The target is the protein-export chaperone SecB, from Glutamicibacter.

Target sequence: MTDERQVAARLAAHAEMIDVRMVQASFEHQEFPDPGTIDYELHISPEARMDDSSSALVTSAKFIVDMKQDSDGETIDIAHIEFVFAGMYKMIDKIHVEDEEVKAFANTTGVFALYPYAREYVQDVTSRLGLPSLTLGLYKIPTDGPDQ

Starting minibinder: MEELLAAALEFLFGDGEGENASEKRLLRYVYEDFIQMLQFYGEVDDDDIDEFREQFIEIIKENSASDLKEIIFELFKLFFKFLAKIAEKK

The two are predicted to dock like this:
């Protein structure tokens, strides 16, 4: 059985990352936190495109982090952090690549490749802005299909 | 984790830890996330993980004169190599 992870891994064997860039970043400090635990929600929107000659691949991911605090049944918004990283790849050899393979790569390996940059950025930004320092947890790729 | 990784990072960046804190953090996250992803993709035995760790650290040491960007892209090459190897075992 072929799943999205296996499809993405096959494409990765033919790709070499040559650049990573932050394309856009914004943040809004909303409320000062009360003492106690601060939670976050993370949303990731991956994208990818292959050029017409199948020689270059660009992935990107938009990361949205909302820091929140629940105090006595009330949820207060602490901060909204939003940014985009993009990764540029060259194809090492000439292979035929379908759009579904590019999408599978973007949703899995592409996000994983950008995620360390997201973790570093969020920790740096929250610390610099006087917010409680936030280190994002390890990313878990949703599995598609049975039992996985 | 990796006391070996920490030692390699201190060797590369020396006592200028404040000056290179962001770079050290990025490399540590790259290491952690790549290890997790290798284990996530499938059947990875301890020998494969140990081999990856050794080569990861060796790339850092062998490229000590290189830009951080060059080091990281060599590490991505290593990661994609192992990812493809693991996917083929299935």
């Amino acid at each position: 059985m072929t799943d999205e992870r296996q499809v993405a891994a096959r494409l990765a064997a033919h790709a070499e990352m040559i650049d990573v860039r932050m394309v856009q970043a914004s943040f809004e400090h909303q409320e000062f936190p009360d003492p106690g635990t601060i939670d976050y929600e993370l949303h990731i929107s991956p994208e990818a495109r292959m050029d017409d000659s199948s020689s270059a691949l660009v992935t990107s991911a938009k990361f949205i982090v909302d820091m929140k605090q629940d105090s006595d049944g009330e949820t207060i918004d602490i901060a909204h952090i939003e940014f985009v990283f993009a990764g540029m790849y060259k194809m090492i050899d000439k292979i035929h690549v379908e759009d579904e393979e590019v999408k599978a790569f973007a949703n899995t390996t592409g996000v994983f490749a950008l995620y360390p940059y997201a973790r570093e950025y969020v920790q740096d930004v929250t610390s610099r802005l006087g917010l409680p320092s936030l280190t994002l947890g390890l990313y878990k790729i949703p599995t598609d299909g049975p039992d996985q | 984790m990796e006391e070996l990784l920490a030692a390699a990072l201190e060797f590369l960046f020396g006592d200028g830890e404040g000056e290179n804190a962001s770079e050290k953090r990025l490399l540590r996250y790259v290491y952690e996330d790549f290890i997790q992803m290798l284990q996530f993709y499938g059947e990875v035995d301890d020998d494969d993980i140990d081999e990856f760790r050794e080569q990861f650290i060796e790339i850092i040491k062998e490229n000590s004169a290189s830009d951080l960007k060059e080091i990281i892209f060599e590490l991505f090459k290593l990661f994609f190599k192992f990812l493809a190897k693991i996917a083929e075992k299935k």

Nobody measured binding here, so every structure and effect I describe came from a computed prediction.

The first mutant was F40->E/K69->M/F76->Y/L83->M, and my prediction was that these swaps weakened binding severely. In the starting design, binder F40 lay against target R5 and I141, K69 formed a salt bridge with target D19, and F76 rested on target M17, A113 and Y117. L83 only grazed the surface. The model could not place the mutant reliably. Putting a charge where a ring had been and removing a salt bridge were both plausible costs, but I could not separate them. The starting design remained the reference, my name for the best design so far.

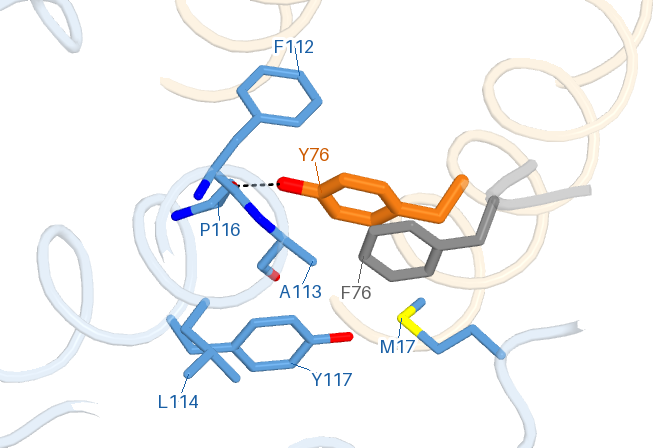
F76->Y near target M17, A113 and Y117, with the old side chain in gray, the new one in orange and target residues in blue. Each close-up shows one of several predicted models, with close polar atoms joined by dashes; a bond that most other predictions lack is treated as absent in the text.

On the matter of I72->L/K90->G, predicted binding was essentially unaffected. Either side chain at binder position 72 just brushed target Y117. K90, at the binder's tail, skimmed target D3 and Q6, and glycine still skimmed Q6. Such marginal contacts apparently left little to lose, and the reference stayed.

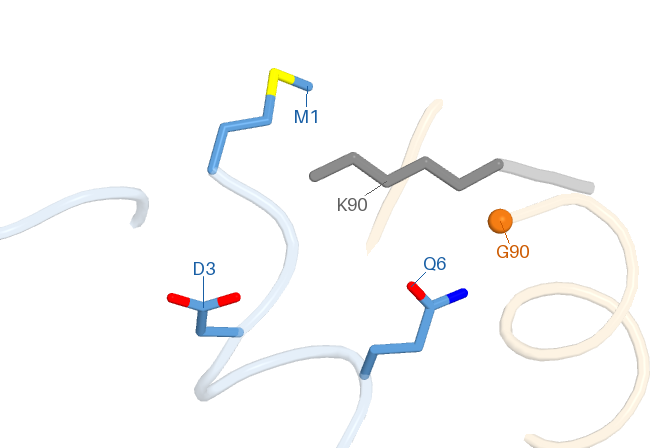
K90->G beside target M1, D3 and Q6.

Modelled binding of the target after Y29->F/Y41->N/K69->A/I72->R deteriorated sharply. Binder Y29 had stretched across target P116, R119, E120 and T135 and hydrogen-bonded to Q123. Binder Y41 had covered target R5 and A9 and hydrogen-bonded to T108 and T109. Tyrosine can pack and bond at once, and this mutant gave up both tyrosines along with the lysine that paired with target D19. No dependable pose emerged to tell me which loss mattered most.

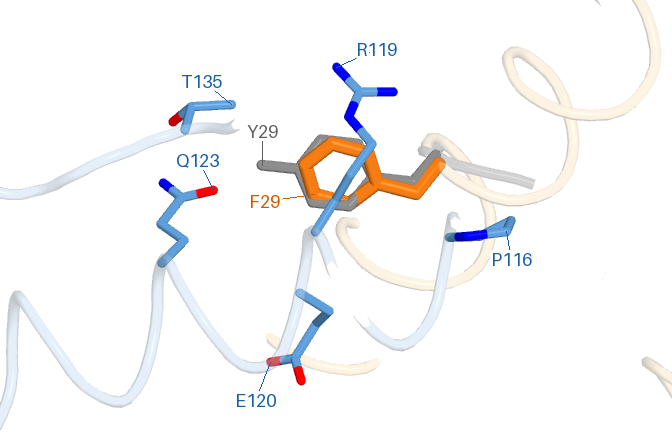
Y29->F, laid onto the earlier design's pose, near target P116, R119, E120 and Q123.

My expectation from the model was that Y41->L/F73->Y/F80->W/L83->I left binding about the same. Each new side chain did less than the old one. L41 hardly reached target R5, Y73 kept target M17 and I18 but lost D19, W80 held on to target T109 alone, and I83 had no lasting contact. Meanwhile, binder F34 and F79 settled onto target F112, and binder M37 onto target I141. That fresh hydrophobic packing may have offset the losses, but the mutant was not kept.

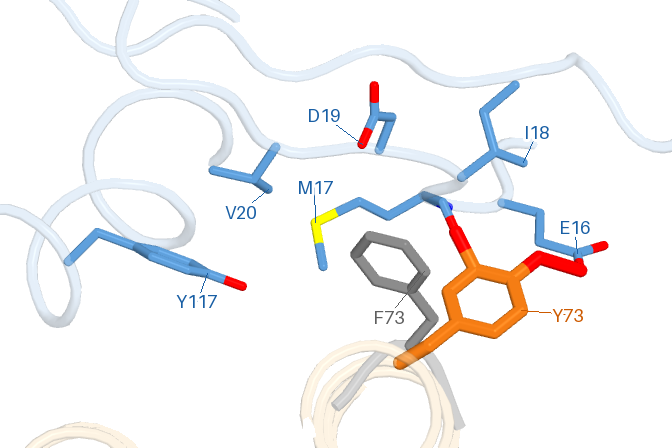
F73->Y alongside target M17, I18 and D19.

With V30->A/L68->V, predicted binding improved. Alanine at binder position 30 touched target P116 just as valine had, and position 68 made no regular contact in either form. Farther away, binder L83 came onto target A12 and binder A87 onto target A9, while binder L26 left target E120. Smaller side chains might have let the helices seat differently, though the contacts did not establish that. Both swaps went into the new reference.

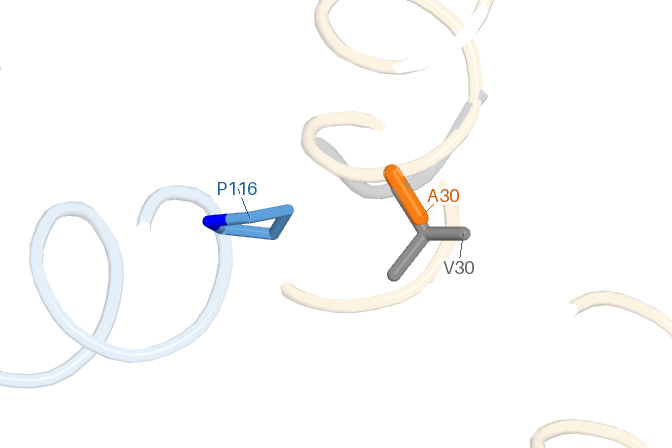
V30->A next to target P116.

Binding after Y29->A/M37->L/F73->I/F80->E was computed to be far poorer, and the model found no convincing placement. Alanine could not reproduce the broad contacts of binder Y29. M37 had lain on target T108, T109 and F112, and F73 on target M17 through D19. Glutamate brought a charge to where binder F80 had met target A12, A15, Y89, F105 and T109, a largely nonpolar patch. Any of these changes could have contributed.

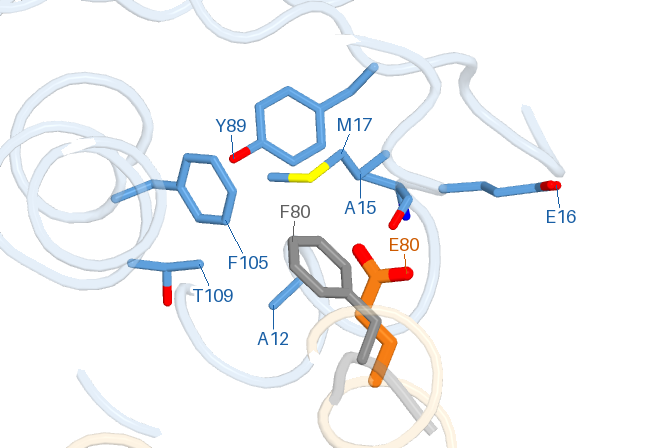
F80->E among target A12, A15, Y89, F105 and T109.

For S22->D/K69->I, my prediction was weaker binding. Binder S22 had hydrogen-bonded to target E120, whereas aspartate, which that glutamate would tend to repel, lay against target Q123. Isoleucine at 69 found packing on target Y117 and E120 but could not make the salt bridge to D19. I inferred that the added packing did not repay the lost polar pairings. The reference stood.

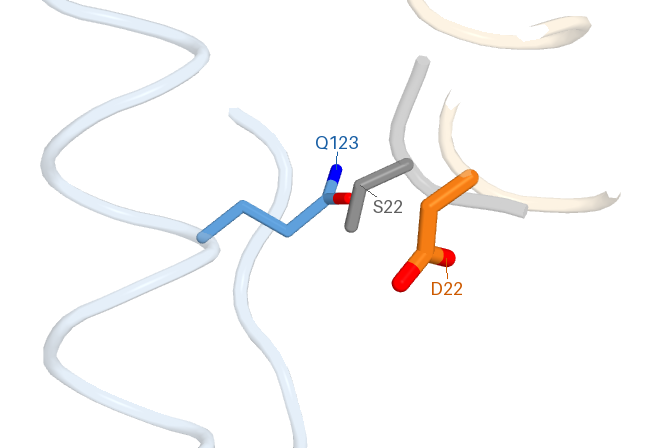
S22->D near target Q123, with the old binder laid onto the new pose.

As for the single swap A84->I, modelled binding improved. Both residues sat on target A13, but isoleucine offered more nonpolar surface to that small side chain. The interface also shifted elsewhere: binder R25 gained a salt bridge to target D124 and binder F34 reached target P116, while binder M37 slipped off target T108 and T109. The benefit belonged to this swap, although it may have come partly through those distant adjustments. This mutant became the reference.

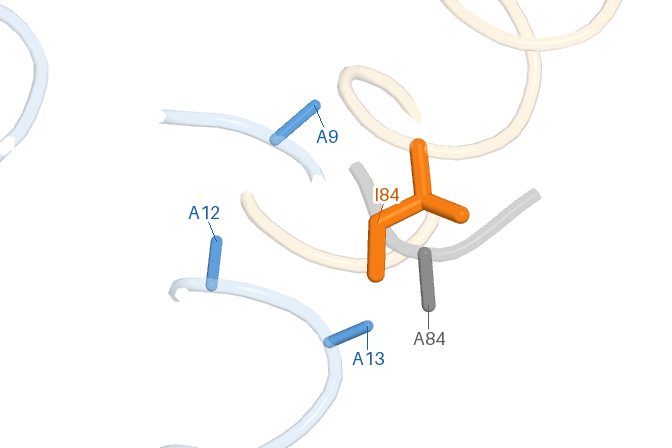
A84->I facing target A9, A12 and A13.

Predicted binding after F40->N/K69->S/F76->N/F79->R fell steeply, leaving no trustworthy pose. Binder F40 had been packed against target R5, T108, F112 and I141, F76 against target M17, V20, A113 and Y117, and F79 against target F112. All those rings became polar or charged side chains, and serine removed the pairing with target D19 as well. Stripping so much hydrophobic surface was a likely cause.

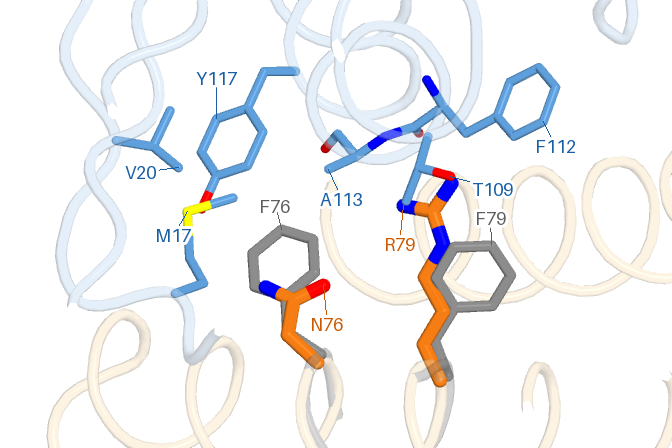
F76->N/F79->R, laid onto the earlier design's pose, near target M17, F112, A113 and Y117.

My reading of the model was that E32->Y/F73->Y/I84->V/A87->I weakened binding greatly. Binder position 32 traded its salt bridge with target R119 for packing on L138, and neighboring binder D33 lost packing on target Y115 and R119. Y73 hydrogen-bonded to the backbone of target I18, V84 stayed on target A13, and I87 lost the backbone hydrogen bond that alanine had made to target Q6. Since Y73 had been tolerated in an earlier combination, I suspected the other swaps, especially the loss of the acid facing target R119.

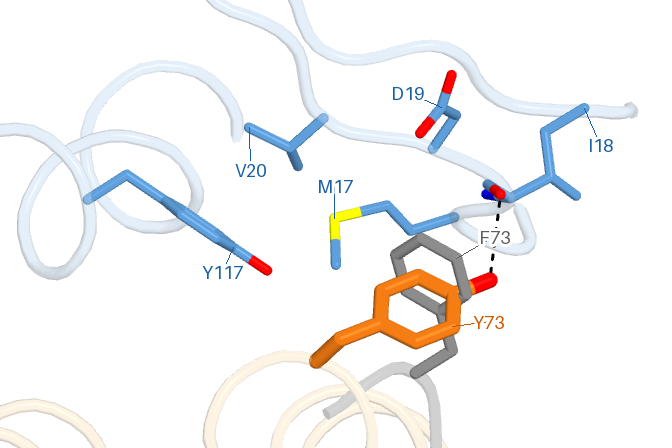
F73->Y beside target M17, I18 and D19.

When it came to D33->K/Q36->I/F73->M/K77->R, predicted binding suffered badly, and the binder could not be positioned with any certainty. Binder D33 had formed a salt bridge with target R119, so lysine put a positive charge opposite another. Isoleucine lacked the amide with which binder Q36 had bonded to the backbone of target Y139. The swaps at 73 and 77, facing target M17 and E16 respectively, were chemically milder. Charge reversal was my leading suspect, though it was never tested alone.

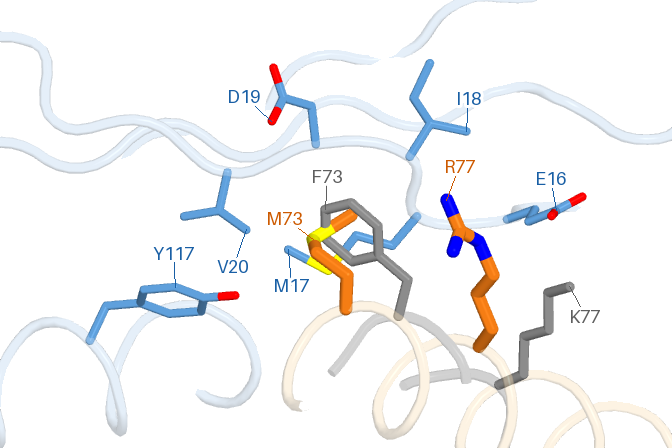
F73->M/K77->R along target E16, M17, I18 and D19.

Computed binding after F40->L/F73->Q/F76->W/F80->M deteriorated heavily. Here I had a pose to inspect, and the packing had thinned at every swapped position. L40 packed only on target I141, though its backbone bonded to R5. Q73 exchanged its packing for a hydrogen bond to the backbone of target I18. W76 retained only target M17, and M80 only target T109. Even the larger tryptophan touched less, suggesting that shape mattered as well as hydrophobicity.

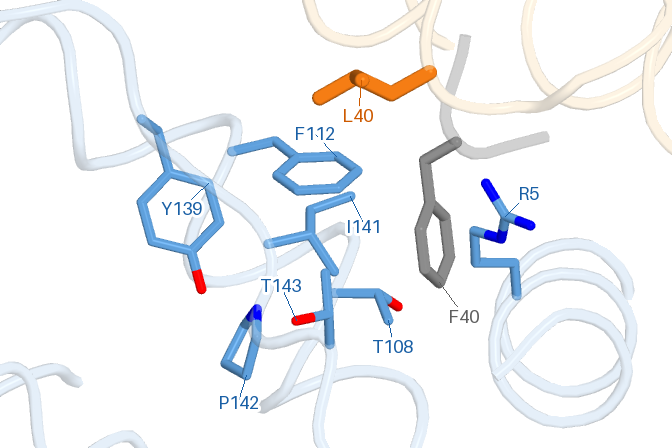
F40->L near target R5, T108, F112 and I141.

My forecast for Y41->F/D45->S was that it weakened binding. Position 45, in a binder loop, had no stable contact before or after. Binder Y41 had hydrogen-bonded to target T109 and touched F112, whereas phenylalanine lay on target R5, A8 and A9 without that bond. The missing hydroxyl seemed the likelier cause, although the earlier mutant carrying leucine here had held level, perhaps through its gains elsewhere. The reference was unchanged.

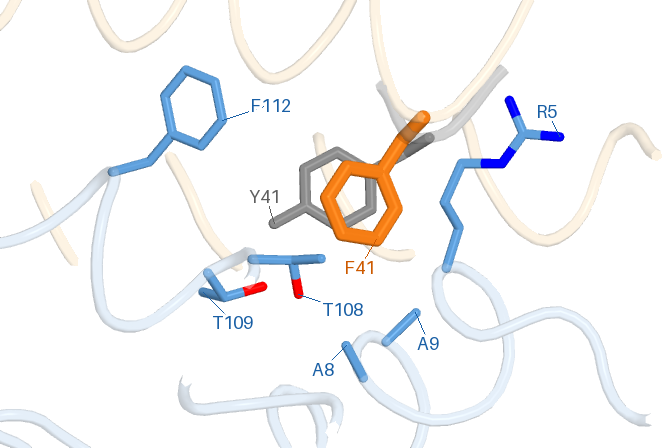
Y41->F among target R5, A8, A9 and T109.

In the case of G18->P/E19->G/F40->Y/F80->N, predicted binding improved. Binder positions 18 and 19 stayed clear of the target, so any effect there was presumably on the binder's own shape. Y40 preserved the ring's packing on target R5, T108, F112 and I141 and added a backbone hydrogen bond to R5. N80 gave up packing on target A12, Y89 and T109 for a hydrogen bond to the backbone of A12, so a large ring was evidently dispensable there. I could not credit any one swap, and all four entered the new reference.

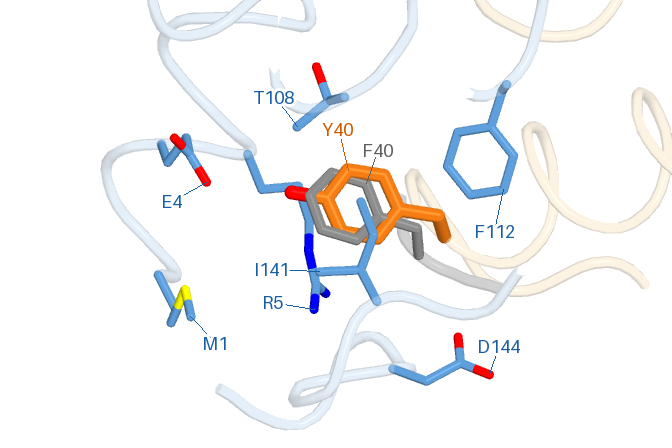
F40->Y beside target R5, T108, F112 and I141.

Modelled binding after F73->I remained comparable. Isoleucine kept the packing on target M17 and I18 and let go of D19, while binder Y40 lost its backbone bond to target R5. A branched hydrophobic side chain apparently served about as well as the ring, which also suggested that this swap had not by itself sunk the earlier mutant containing it. The reference kept F73.

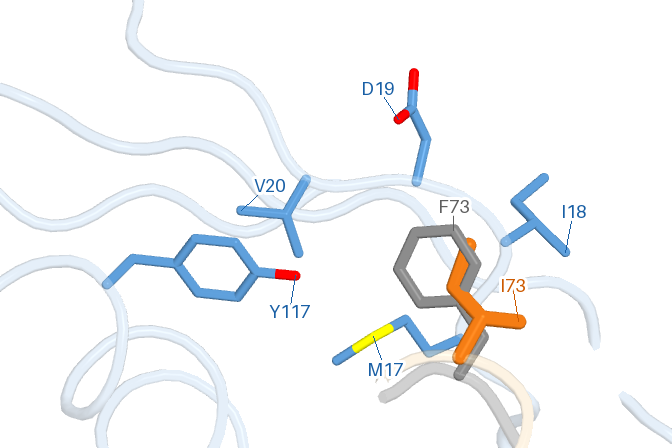
F73->I against target M17, I18 and D19.

My prediction for Y41->F/A87->V was a large loss of binding. In this reference, binder Y41 packed on target R5, A8, A9 and A12 and hydrogen-bonded to T108 and T109. Phenylalanine preserved most of the packing but neither bond. V87 merely grazed target Q6 and A9, where alanine had made no consistent contact. A second setback with F41 supported the case for the hydroxyl, though valine may have added to the damage.

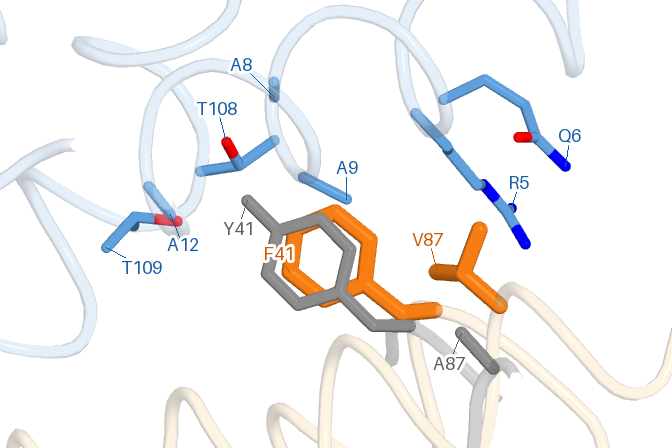
Y41->F/A87->V near target R5, Q6, A9, T108 and T109.

On the matter of Y41->N/F73->K, computed binding suffered greatly. Asparagine at 41 made hydrogen bonds, but to target R5, and it was probably too short to reach the threonines while covering the alanines. Lysine at 73 packed on target I18 and bonded to its backbone, but abandoned M17. The new hydrogen bonds did not appear to make up for the lost contacts, and the reference held.

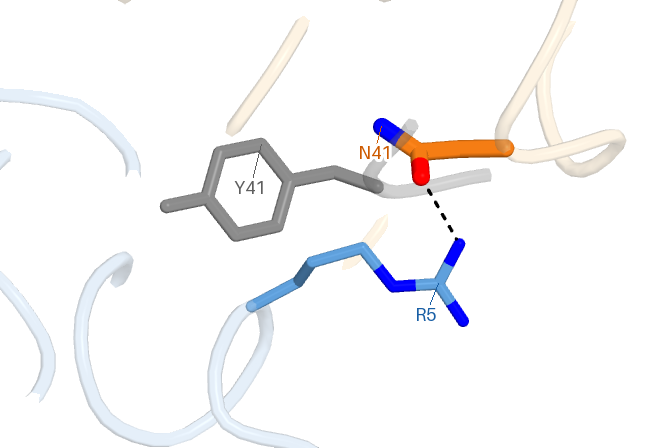
Y41->N beside target R5, with the old binder laid onto the new pose.

Predicted binding after Q36->N/A65->G was much as before. The shorter amide at binder position 36 left target F112, stayed on L138 and picked up a hydrogen bond to the backbone of Y139, seemingly an even trade. Binder loop position 65 never engaged the target steadily. Neither swap was carried forward.

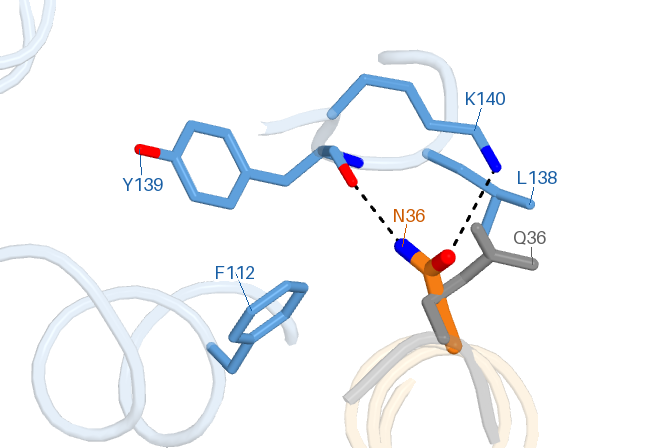
Q36->N near target F112, L138 and Y139.

My expectation from the model was that L83->M left binding unchanged. Leucine packed on target A12 and A13, and the longer, more flexible methionine reached A9 as well. That extra contact brought no clear advantage, perhaps because leucine already covered this shallow patch adequately. The reference kept L83.

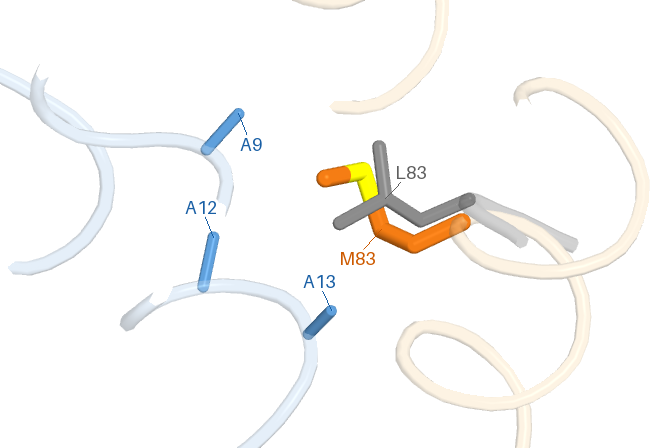
L83->M over target A9, A12 and A13.

The best design overall was therefore the starting binder with G18->P/E19->G/V30->A/F40->Y/L68->V/F80->N/A84->I. It had a confidently modelled interface and was predicted to bind far better than the start.

Final sequence: MEELLAAALEFLFGDGEPGNASEKRLLRYAYEDFIQMLQYYGEVDDDDIDEFREQFIEIIKENSASDVKEIIFELFKLFNKFLIKIAEKK

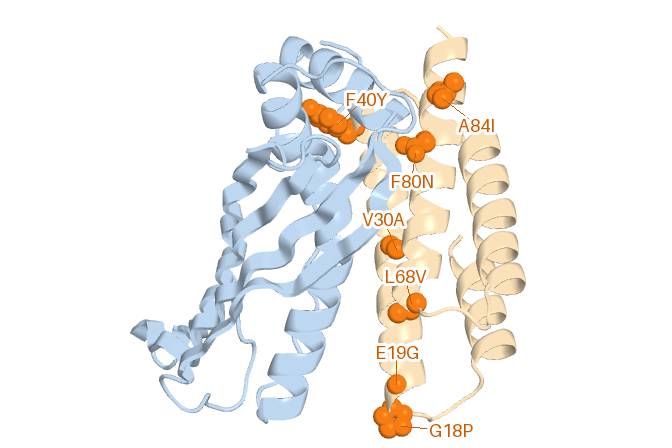
The whole final complex, with the target in pale blue, the binder in pale orange and side chains that differ from the start as orange spheres.

So what did this target want? The predictions favored an interface carried by the binder's second and fourth helices, though most of the evidence came from combined swaps. On the second helix, they favored tyrosine at 41, packing near target R5 and A9 while bonding to T108 and T109, and an aromatic ring at 40 against target F112 and I141. Binder Y29, L26 and a small A30 covered target P116, and binder M37 met target F112. Around them, the favored polar residues complemented the target: acids at 32 and 33 for target R119, serine at 22 and arginine at 25 for target E120, and an amide of either length at 36 beside target L138.

On the fourth helix, the predictions favored lysine at 69 for target D19, with binder K77 pairing with target E16. They also favored phenylalanine at 76 and a hydrophobic residue at 73 over target M17. Position 80 accepted asparagine, and 83 took leucine or methionine. Isoleucine beat alanine at 84, even though its contact with target A13 did not persist in the final model.

The changes to avoid, on these predictions, were removing the hydroxyl at 41 without compensation, replacing the rings at 29, 40 or 76 with small or charged side chains, giving up the lysine at 69, and losing or reversing the negative charges that faced target R119.